Interviewer: A loop glycine, the second of two in a row, stands out at this site on NTF2-related export protein from Cyclorrhapha. The binder is an antibody Fv.

The target sequence is MALNPQYEDIGKGFVQQYYALFDNPVQRANVINFYSTTDSFMTFEGLQIQGAPKIMEKLSSLTFQKITRVITAVDSQPMFDGGVLINVLGRLQCDEDPPHAYSQIFVLKPMGGTFFCAHDIFRLNIHNSV

The starting design is VH: QVELVQSGAEVKKPGESLKISCKGSGYNSTLYSIGWVRQAPGKGLEWMGIINLYNSDKRYSPSFQGQVTISADKSISTAYLQWSSLKASDTAMYYCATFNIIVLVFQYWGQGTLVTVSS VL: DIALTQPASVSGSPGQSITISCTGTSSDVRVIGFISWYQQHPGKAPKLMIYDVSKRPSGVSNRFSGSKSGNTASLTISGLQAEDEADYYCSSFFVSEAYYVFGGGTKLTVL

Computed backbone of the complex, before any changes:
């Protein structure tokens, strides 16, 4: 499969759509539609999760309602399978908690004429040194 | 500015083959797939399948798997819908439409190709 | 199996508001997470009216609005006009399966 020359537009568009859903409490659960039942992996603060049902369970366990997000960078790279690697840097504030820097990596894979989110790695940038 | 132009109406007999086309212009084809939608006379819309013009990756509706072939020629921005052996029940209007893979909708539609299959 | 159920017909008089429902047949609420609505006049191709439950494409009148409650999405047309007489289809796309479904359609008659 050749590199996708539109990797930047796809990556930017996906991030915009994903966070538009996730940051809206009414639509947050709809992000699960981007994940495969069996072939999606999420690592959330080190916890490894496979498949949309378990990913939904994890996202439903999060107790915050309001998110304020500032995206500072979105970097995308084309992959040889036609996929898109995406790295997001930003800050987020859950409810009235202090804002935290975070990073999130998405990998989109071609499937059935579209893309699905095959990998999702989320980290708050909090170091164990403090 | 985005335009999908479909091949003209077809009148066929049962058992004949057919390949109809959908040519696109005015959009970024690497962000769009082309879907095929059937509408039998007096009936609703039925999704048949989708193909990505860039990589030819595709998905059929279970109802149409094995009944038709969806294909593409990226060099001329064209998708195809093909039957090896038409049945009278294939009589319908066939639409192509662009699927926006970012916002997940059929955004722009072709004018339709009427296929009539009768003895 | 995912299916979307719509009433076969609705009617209203000019100036009224009407609502067309679209209910998923599965208890899986993901079925209506990416609901879109299409308008089709006789002899014409469908036109996208609403996407992502409640968003309007550029050029679509604000008389058209969408909402969702539970497993049911709704299209509301306010200030009904004669040109609104058409067939209306809801639809849903399931990204992880690359699977698309249309509702059965609703014929709107403007009295």
């Amino acid at each position: 499969m050749a590199l996708n020359p539109q990797y930047e537009d796809i990556g930017k568009g996906f991030v915009q759509q994903y966070y538009a859903l996730f940051d809206n409490p009414v639509q947050r659960a709809n992000v699960i539609n981007f994940y495969s039942t069996t072939d999606s992996f999420m690592t959330f603060e080190g916890l490894q999760i496979q498949g949309a049902p378990k990913i939904m369970e994890k996202l439903s366990s999060l107790t915050f309602q309001k998110i304020t997000r500032v995206i500072t960078a979105v970097d995308s790279q084309p992959m040889f399978d036609g996929g898109v690697l995406i790295n997001v840097l930003g800050r987020l504030q859950c409810d009235e908690d202090p804002p935290h820097a975070y990073s999130q990596i998405f990998v989109l894979k071609p499937m059935g004429g579209t893309f699905f989110c095959a990998h999702d790695i989320f980290r708050l940038n909090i170091h164990n040194s403090v | 500015q985005v335009e999908l132009v479909q091949s003209g109406a077809e009148v066929k007999k049962p058992g004949e083959s057919l390949k109809i086309s959908c040519k696109g212009s005015g959009y970024n084809s690497t962000l769009y797939s082309i879907g095929w939608v059937r509408q039998a006379p007096g009936k609703g819309l039925e999704w048949m399948g989708i193909i990505n013009l860039y990589n030819s990756d595709k998905r059929y509706s279970p109802s149409f798997q094995g009944q038709v072939t969806i294909s593409a020629d990226k060099s001329i921005s064209t998708a195809y819908l093909q039957w090896s052996s038409l049945k009278a029940s294939d009589t319908a209007m066939y639409y192509c439409a662009t699927f926006n893979i970012i916002v997940l909708v059929f955004q722009y539609w072709g004018q339709g190709t009427l296929v009539t299959v009768s003895s | 199996d995912i299916a979307l159920t719509q009433p076969a017909s609705v009617s209203g008089s000019p100036g009224q508001s009407i609502t067309i429902s679209c209910t998923g047949t599965s208890s899986d609420v993901r079925v209506i997470g990416f609901i879109s609505w299409y308008q089709q006049h006789p002899g014409k191709a469908p036109k996208l009216m609403i996407y992502d439950v409640s968003k309007r494409p550029s050029g679509v009148s604000n008389r058209f609005s969408g909402s969702k409650s539970g497993n049911t999405a709704s299209l509301t047309i306010s200030g009904l006009q004669a040109e609104d007489e058409a067939d209306y289809y809801c639809s849903s796309f399931f990204v992880s399966e690359a699977y698309y479904v249309f509702g059965g359609g609703t014929k709107l008659t403007v009295l």

How does the antibody meet that glycine?

Designer: Target G113 has no side chain, and its backbone hydrogen-bonds with heavy-chain S33 and D57. Numbering runs sequentially along each chain, without an antibody scheme. All structures and binding effects here come from computation, not measurement.

Interviewer: What happens with heavy-chain R59W and light-chain F34I?

Designer: The arginine rests against target G112, and the phenylalanine against target L21, N33 and F34. Predicted affinity decreases sharply, with no reliable binding geometry. Tryptophan may crowd the glycine loop, or isoleucine may cover the hydrophobic patch less well than a ring.

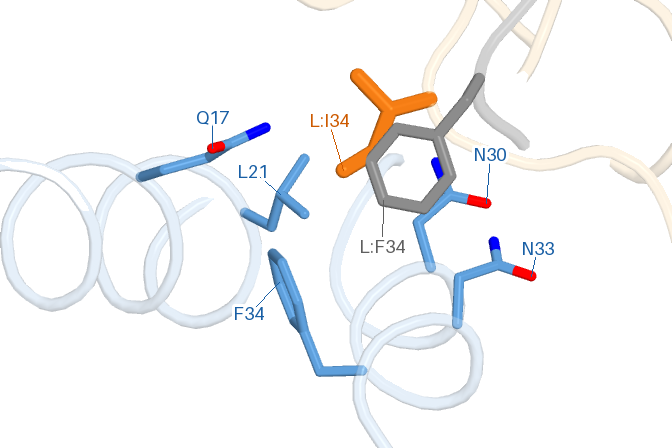
Light-chain F34I, with the old side chain gray, the new one orange, and target residues including L21, N33 and F34 blue. Each close-up shows one of several predicted models, with close polar atoms joined by dashes; the text counts only contacts that most of the models share.

Interviewer: And heavy-chain L31D with I102V?

Designer: The leucine contacts target D9 and I10, and the isoleucine target I10 and G13. This design is predicted to bind much more weakly than the start. Its placement is uncertain, but aspartate could repel target D9, and both edits remove nonpolar surface near target I10.

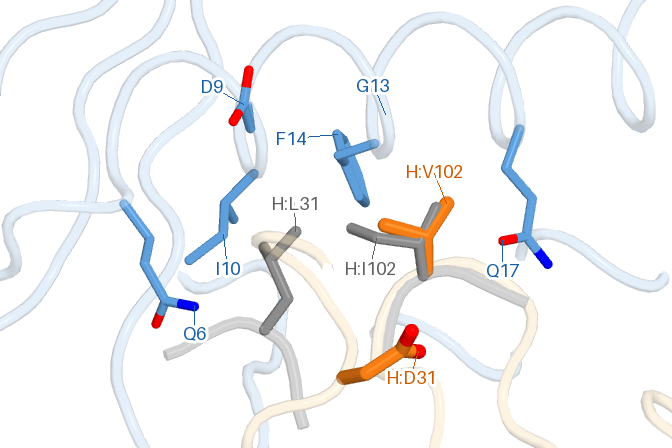
Heavy-chain L31D and I102V beside target D9, I10 and G13.

Interviewer: What about light-chain G33K with F34P?

Designer: The glycine's backbone hydrogen-bonds to target N30, next to the phenylalanine covering target L21, N33 and F34. The pair is computed to be strongly unfavorable, and no clear pose emerges. Lysine may not fit, while proline removes the aromatic ring and could distort CDR-L1.

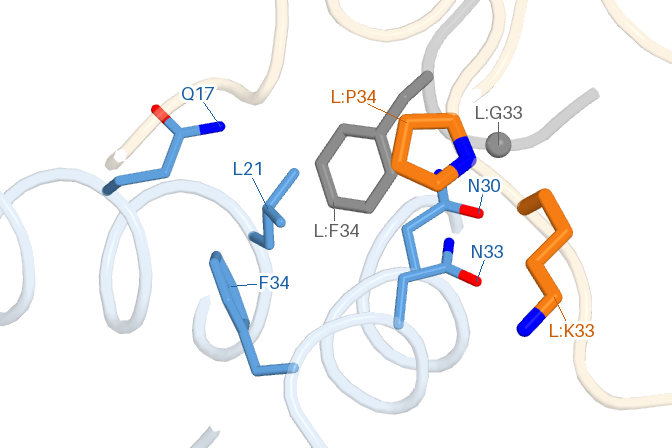
Light-chain G33K and F34P near target L21, N30, N33 and F34.

Interviewer: How do heavy-chain I50V and light-chain E97R fare?

Designer: The isoleucine grazes target G112, and the glutamate grazes target T37 and M111. Predicted affinity decreases greatly, leaving no dependable contacts to inspect. A cavity from the smaller valine or the charge reversal could be responsible.

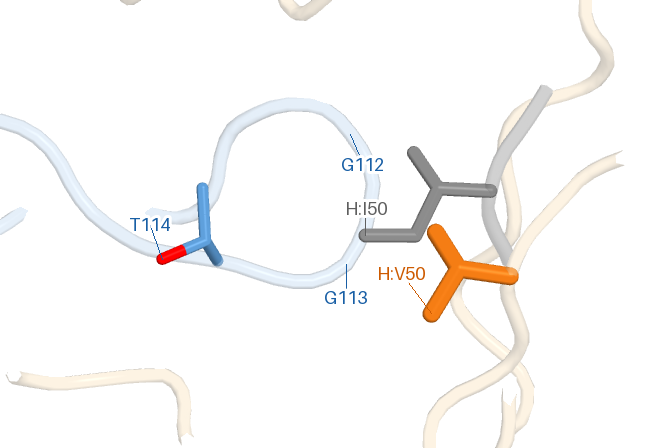
Heavy-chain I50V by target G112, G113 and T114.

Interviewer: What comes of heavy-chain Y54N with light-chain F93Y?

Designer: The original tyrosine hydrogen-bonds to the backbone of target L3 and lies against N4 and P5, while the phenylalanine meets target T114. Predicted affinity is essentially unchanged, so the start remains the current lead. The asparagine only brushes target Q6, but the new tyrosine hydrogen-bonds to target T114 and, through its backbone, target N33. Gains and losses may cancel.

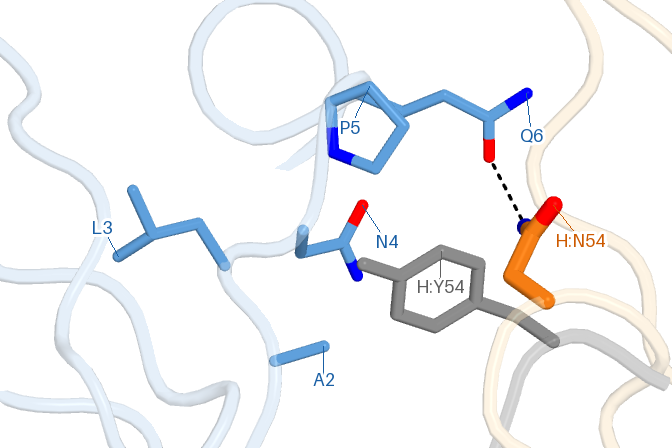
Heavy-chain Y54N alongside target L3, N4, P5 and Q6.

Interviewer: And light-chain F94L alone?

Designer: This phenylalanine makes only glancing contact with target N33. The design is predicted to bind more weakly, with an uncertain pose. So faint a contact doesn't explain the loss.

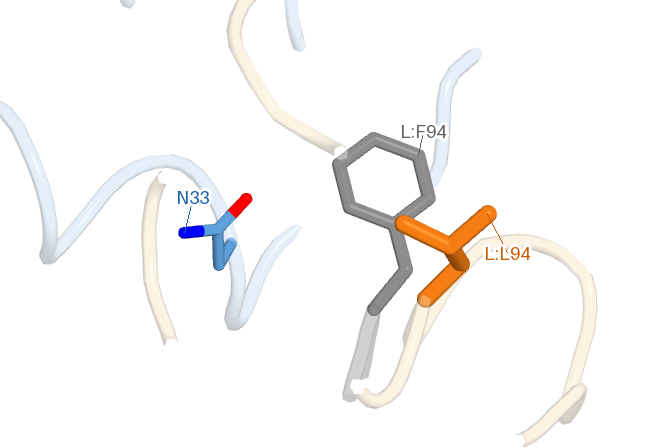
Light-chain F94L next to target N33.

Interviewer: What does heavy-chain N55W do?

Designer: The asparagine has no consistent contact with the target. Replacing it is computed to be highly unfavorable. No trustworthy pose shows why, though a bulky ring might disturb CDR-H2, which holds the glycine loop.

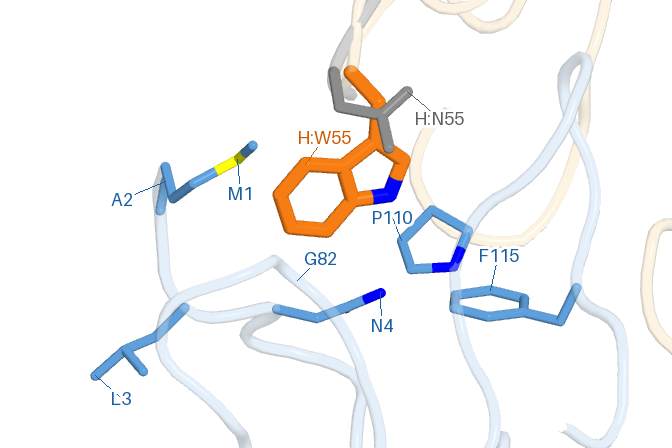
Heavy-chain N55W with target L3, N4, P110 and F115.

Interviewer: How about heavy-chain I50L with light-chain S96A?

Designer: The isoleucine skims target G112, and the serine sits against target S36. Predicted affinity increases, making this the current lead. Leucine now packs against target G113, while alanine just brushes target T37. Heavy-chain I101 gains a backbone hydrogen bond to target T114, and heavy-chain I102 reaches target Q17. Leucine's branching may suit the glycine loop better, but neither edit can take sole credit.

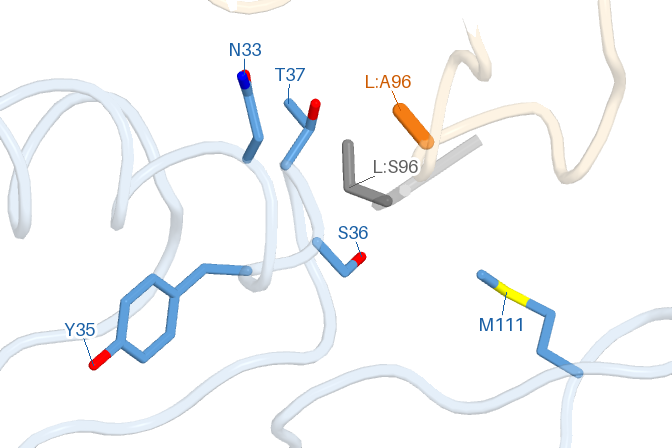
Light-chain S96A near target S36 and T37.

Interviewer: From that lead, what follows heavy-chain K58E with I101T?

Designer: The lysine lightly touches target G112 and G113. The isoleucine nestles among target I10, T114 and F115, besides making that backbone bond. The design is predicted to bind far more weakly and has no settled pose. Threonine may be too small and polar for this patch, although the charge reversal could also matter.

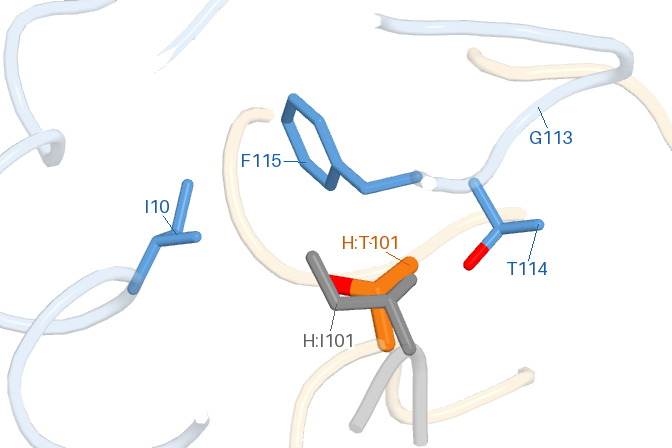
Heavy-chain I101T among target I10, T114 and F115.

Interviewer: And heavy-chain F99S with I101L?

Designer: The phenylalanine grazes target T114, and the isoleucine again meets target I10, T114 and F115. These edits are computed to be unfavorable. Serine makes no lasting contact, and leucine only skims target T114. Heavy-chain L31 loses target D9 and I10, while contacts appear around target N33 to Y35. Reshaping CDR-H3 may shift the antibody across the site.

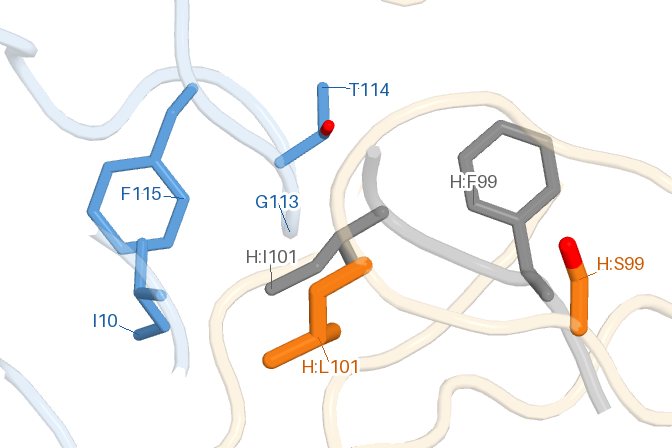
Heavy-chain F99S and I101L with target I10, T114 and F115.

Interviewer: What is the effect of heavy-chain S33Q?

Designer: The serine hydrogen-bonds to the backbone of target G113. Predicted affinity decreases steeply, and the pose becomes unreliable. Glutamine can also form hydrogen bonds, but is probably too long for such a close approach.

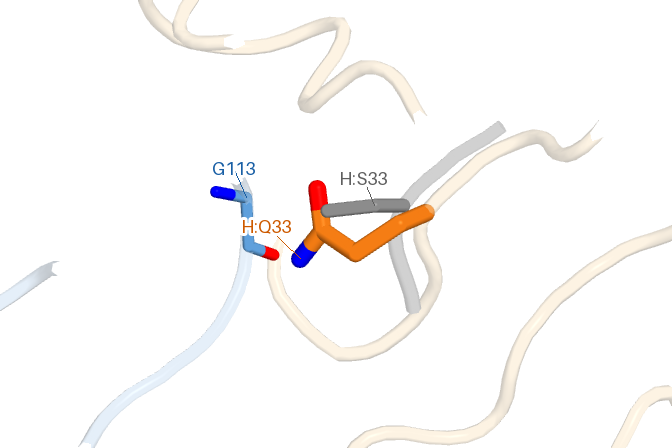
Heavy-chain S33Q beside target G113.

Interviewer: And heavy-chain L50S?

Designer: The leucine lies against target G113. With serine, the design is predicted to bind much more weakly. Its contacts are unresolved, but this single edit suggests that the position needs nonpolar bulk to support the target's loop.

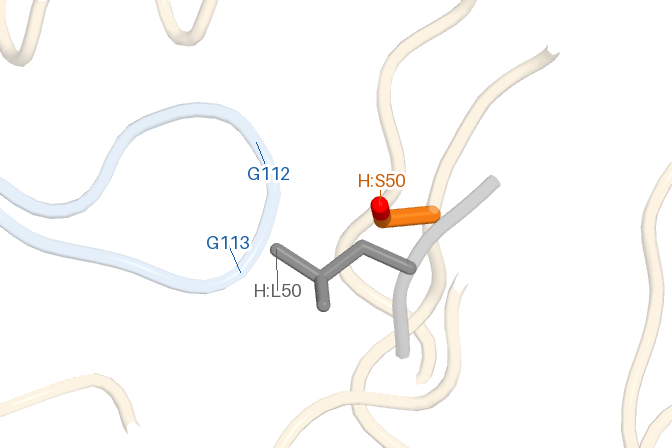
Heavy-chain L50S near target G112 and G113.

Interviewer: What about light-chain G33A?

Designer: In the current lead, this glycine only brushes target N30 and N33. The edit is computed to be strongly favorable and is carried forward. Alanine packs against both asparagines, and its backbone hydrogen-bonds to target N30. Light-chain F93 and V95 also gain backbone hydrogen bonds to target N33. The methyl group probably fills a small gap and steadies the loop.

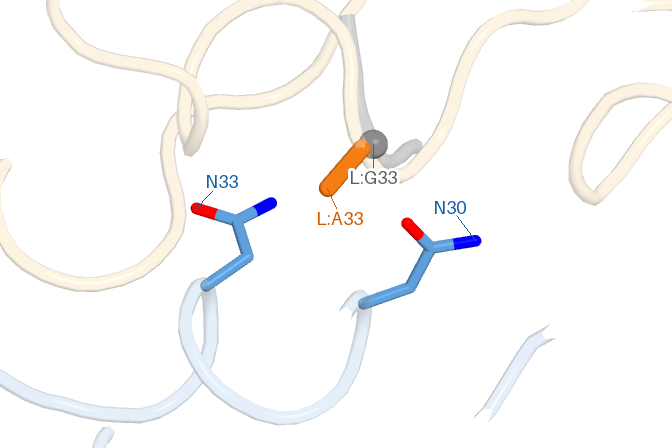
Light-chain G33A beside target N30 and N33.

Interviewer: How does light-chain I32M with F94L compare with that?

Designer: The isoleucine has no stable target contact, and the phenylalanine grazes target N33. Predicted affinity increases, and both edits are kept. Methionine makes no stable contact either, and leucine still only grazes target N33. Light-chain A96 gains target F116, but light-chain R30 loses target T37 and A52, and light-chain A33 loses its hydrogen bond. These contacts don't explain the gain. Since F94L alone is computed to be unfavorable in the starting design, methionine or the intervening edits may matter.

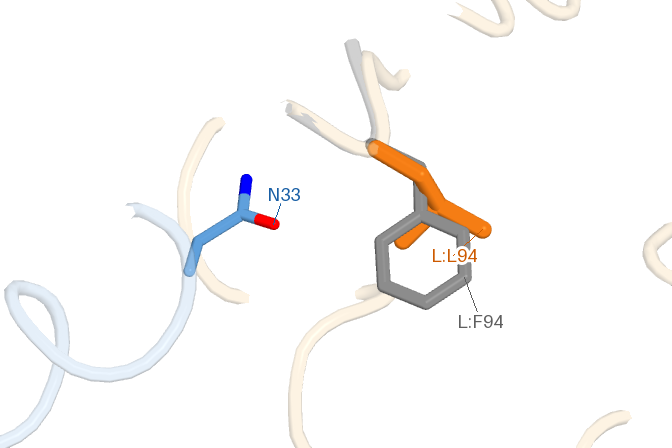
Light-chain F94L with target N33.

Interviewer: Which design comes out best overall?

Designer: The one carrying heavy-chain I50L and light-chain I32M, G33A, F94L and S96A. It is predicted to bind far more tightly than the start, with a confidently modelled interface.

Its sequence is VH: QVELVQSGAEVKKPGESLKISCKGSGYNSTLYSIGWVRQAPGKGLEWMGLINLYNSDKRYSPSFQGQVTISADKSISTAYLQWSSLKASDTAMYYCATFNIIVLVFQYWGQGTLVTVSS VL: DIALTQPASVSGSPGQSITISCTGTSSDVRVMAFISWYQQHPGKAPKLMIYDVSKRPSGVSNRFSGSKSGNTASLTISGLQAEDEADYYCSSFLVAEAYYVFGGGTKLTVL

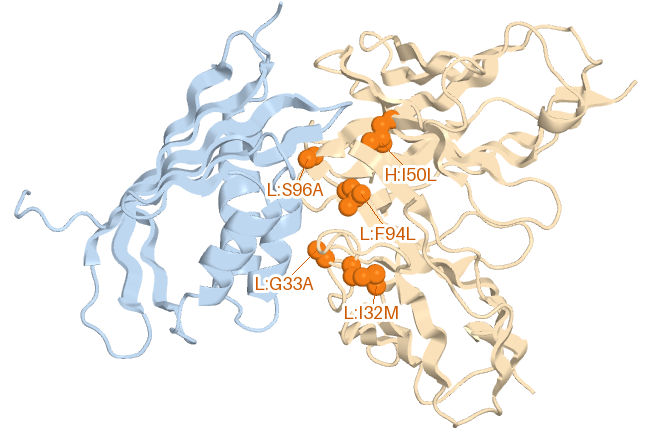
The whole final complex, with the target pale blue, the binder pale orange, and side chains that differ from the start as orange spheres.

Interviewer: So what does this target want from a binder?

Designer: Around target G112 and G113, the predictions favor a small hydrogen-bonding serine at heavy-chain 33 and nonpolar bulk, such as leucine, at heavy-chain 50. They favor keeping hydrophobic heavy-chain L31, I101 and I102 over the surface formed by target I10, G13 and F115.

Against the target helix bearing N30, N33 and F34, they favor alanine at light-chain 33, alongside aromatic light-chain F34 and backbone hydrogen bonds from light-chain F93 and V95.

They disfavor a long side chain at heavy-chain 33, a bulky ring at heavy-chain 55 and a small polar residue at heavy-chain 50. More tentatively, because the edits come in pairs, they argue against an acid beside target D9 and against replacing heavy-chain I101 or light-chain F34.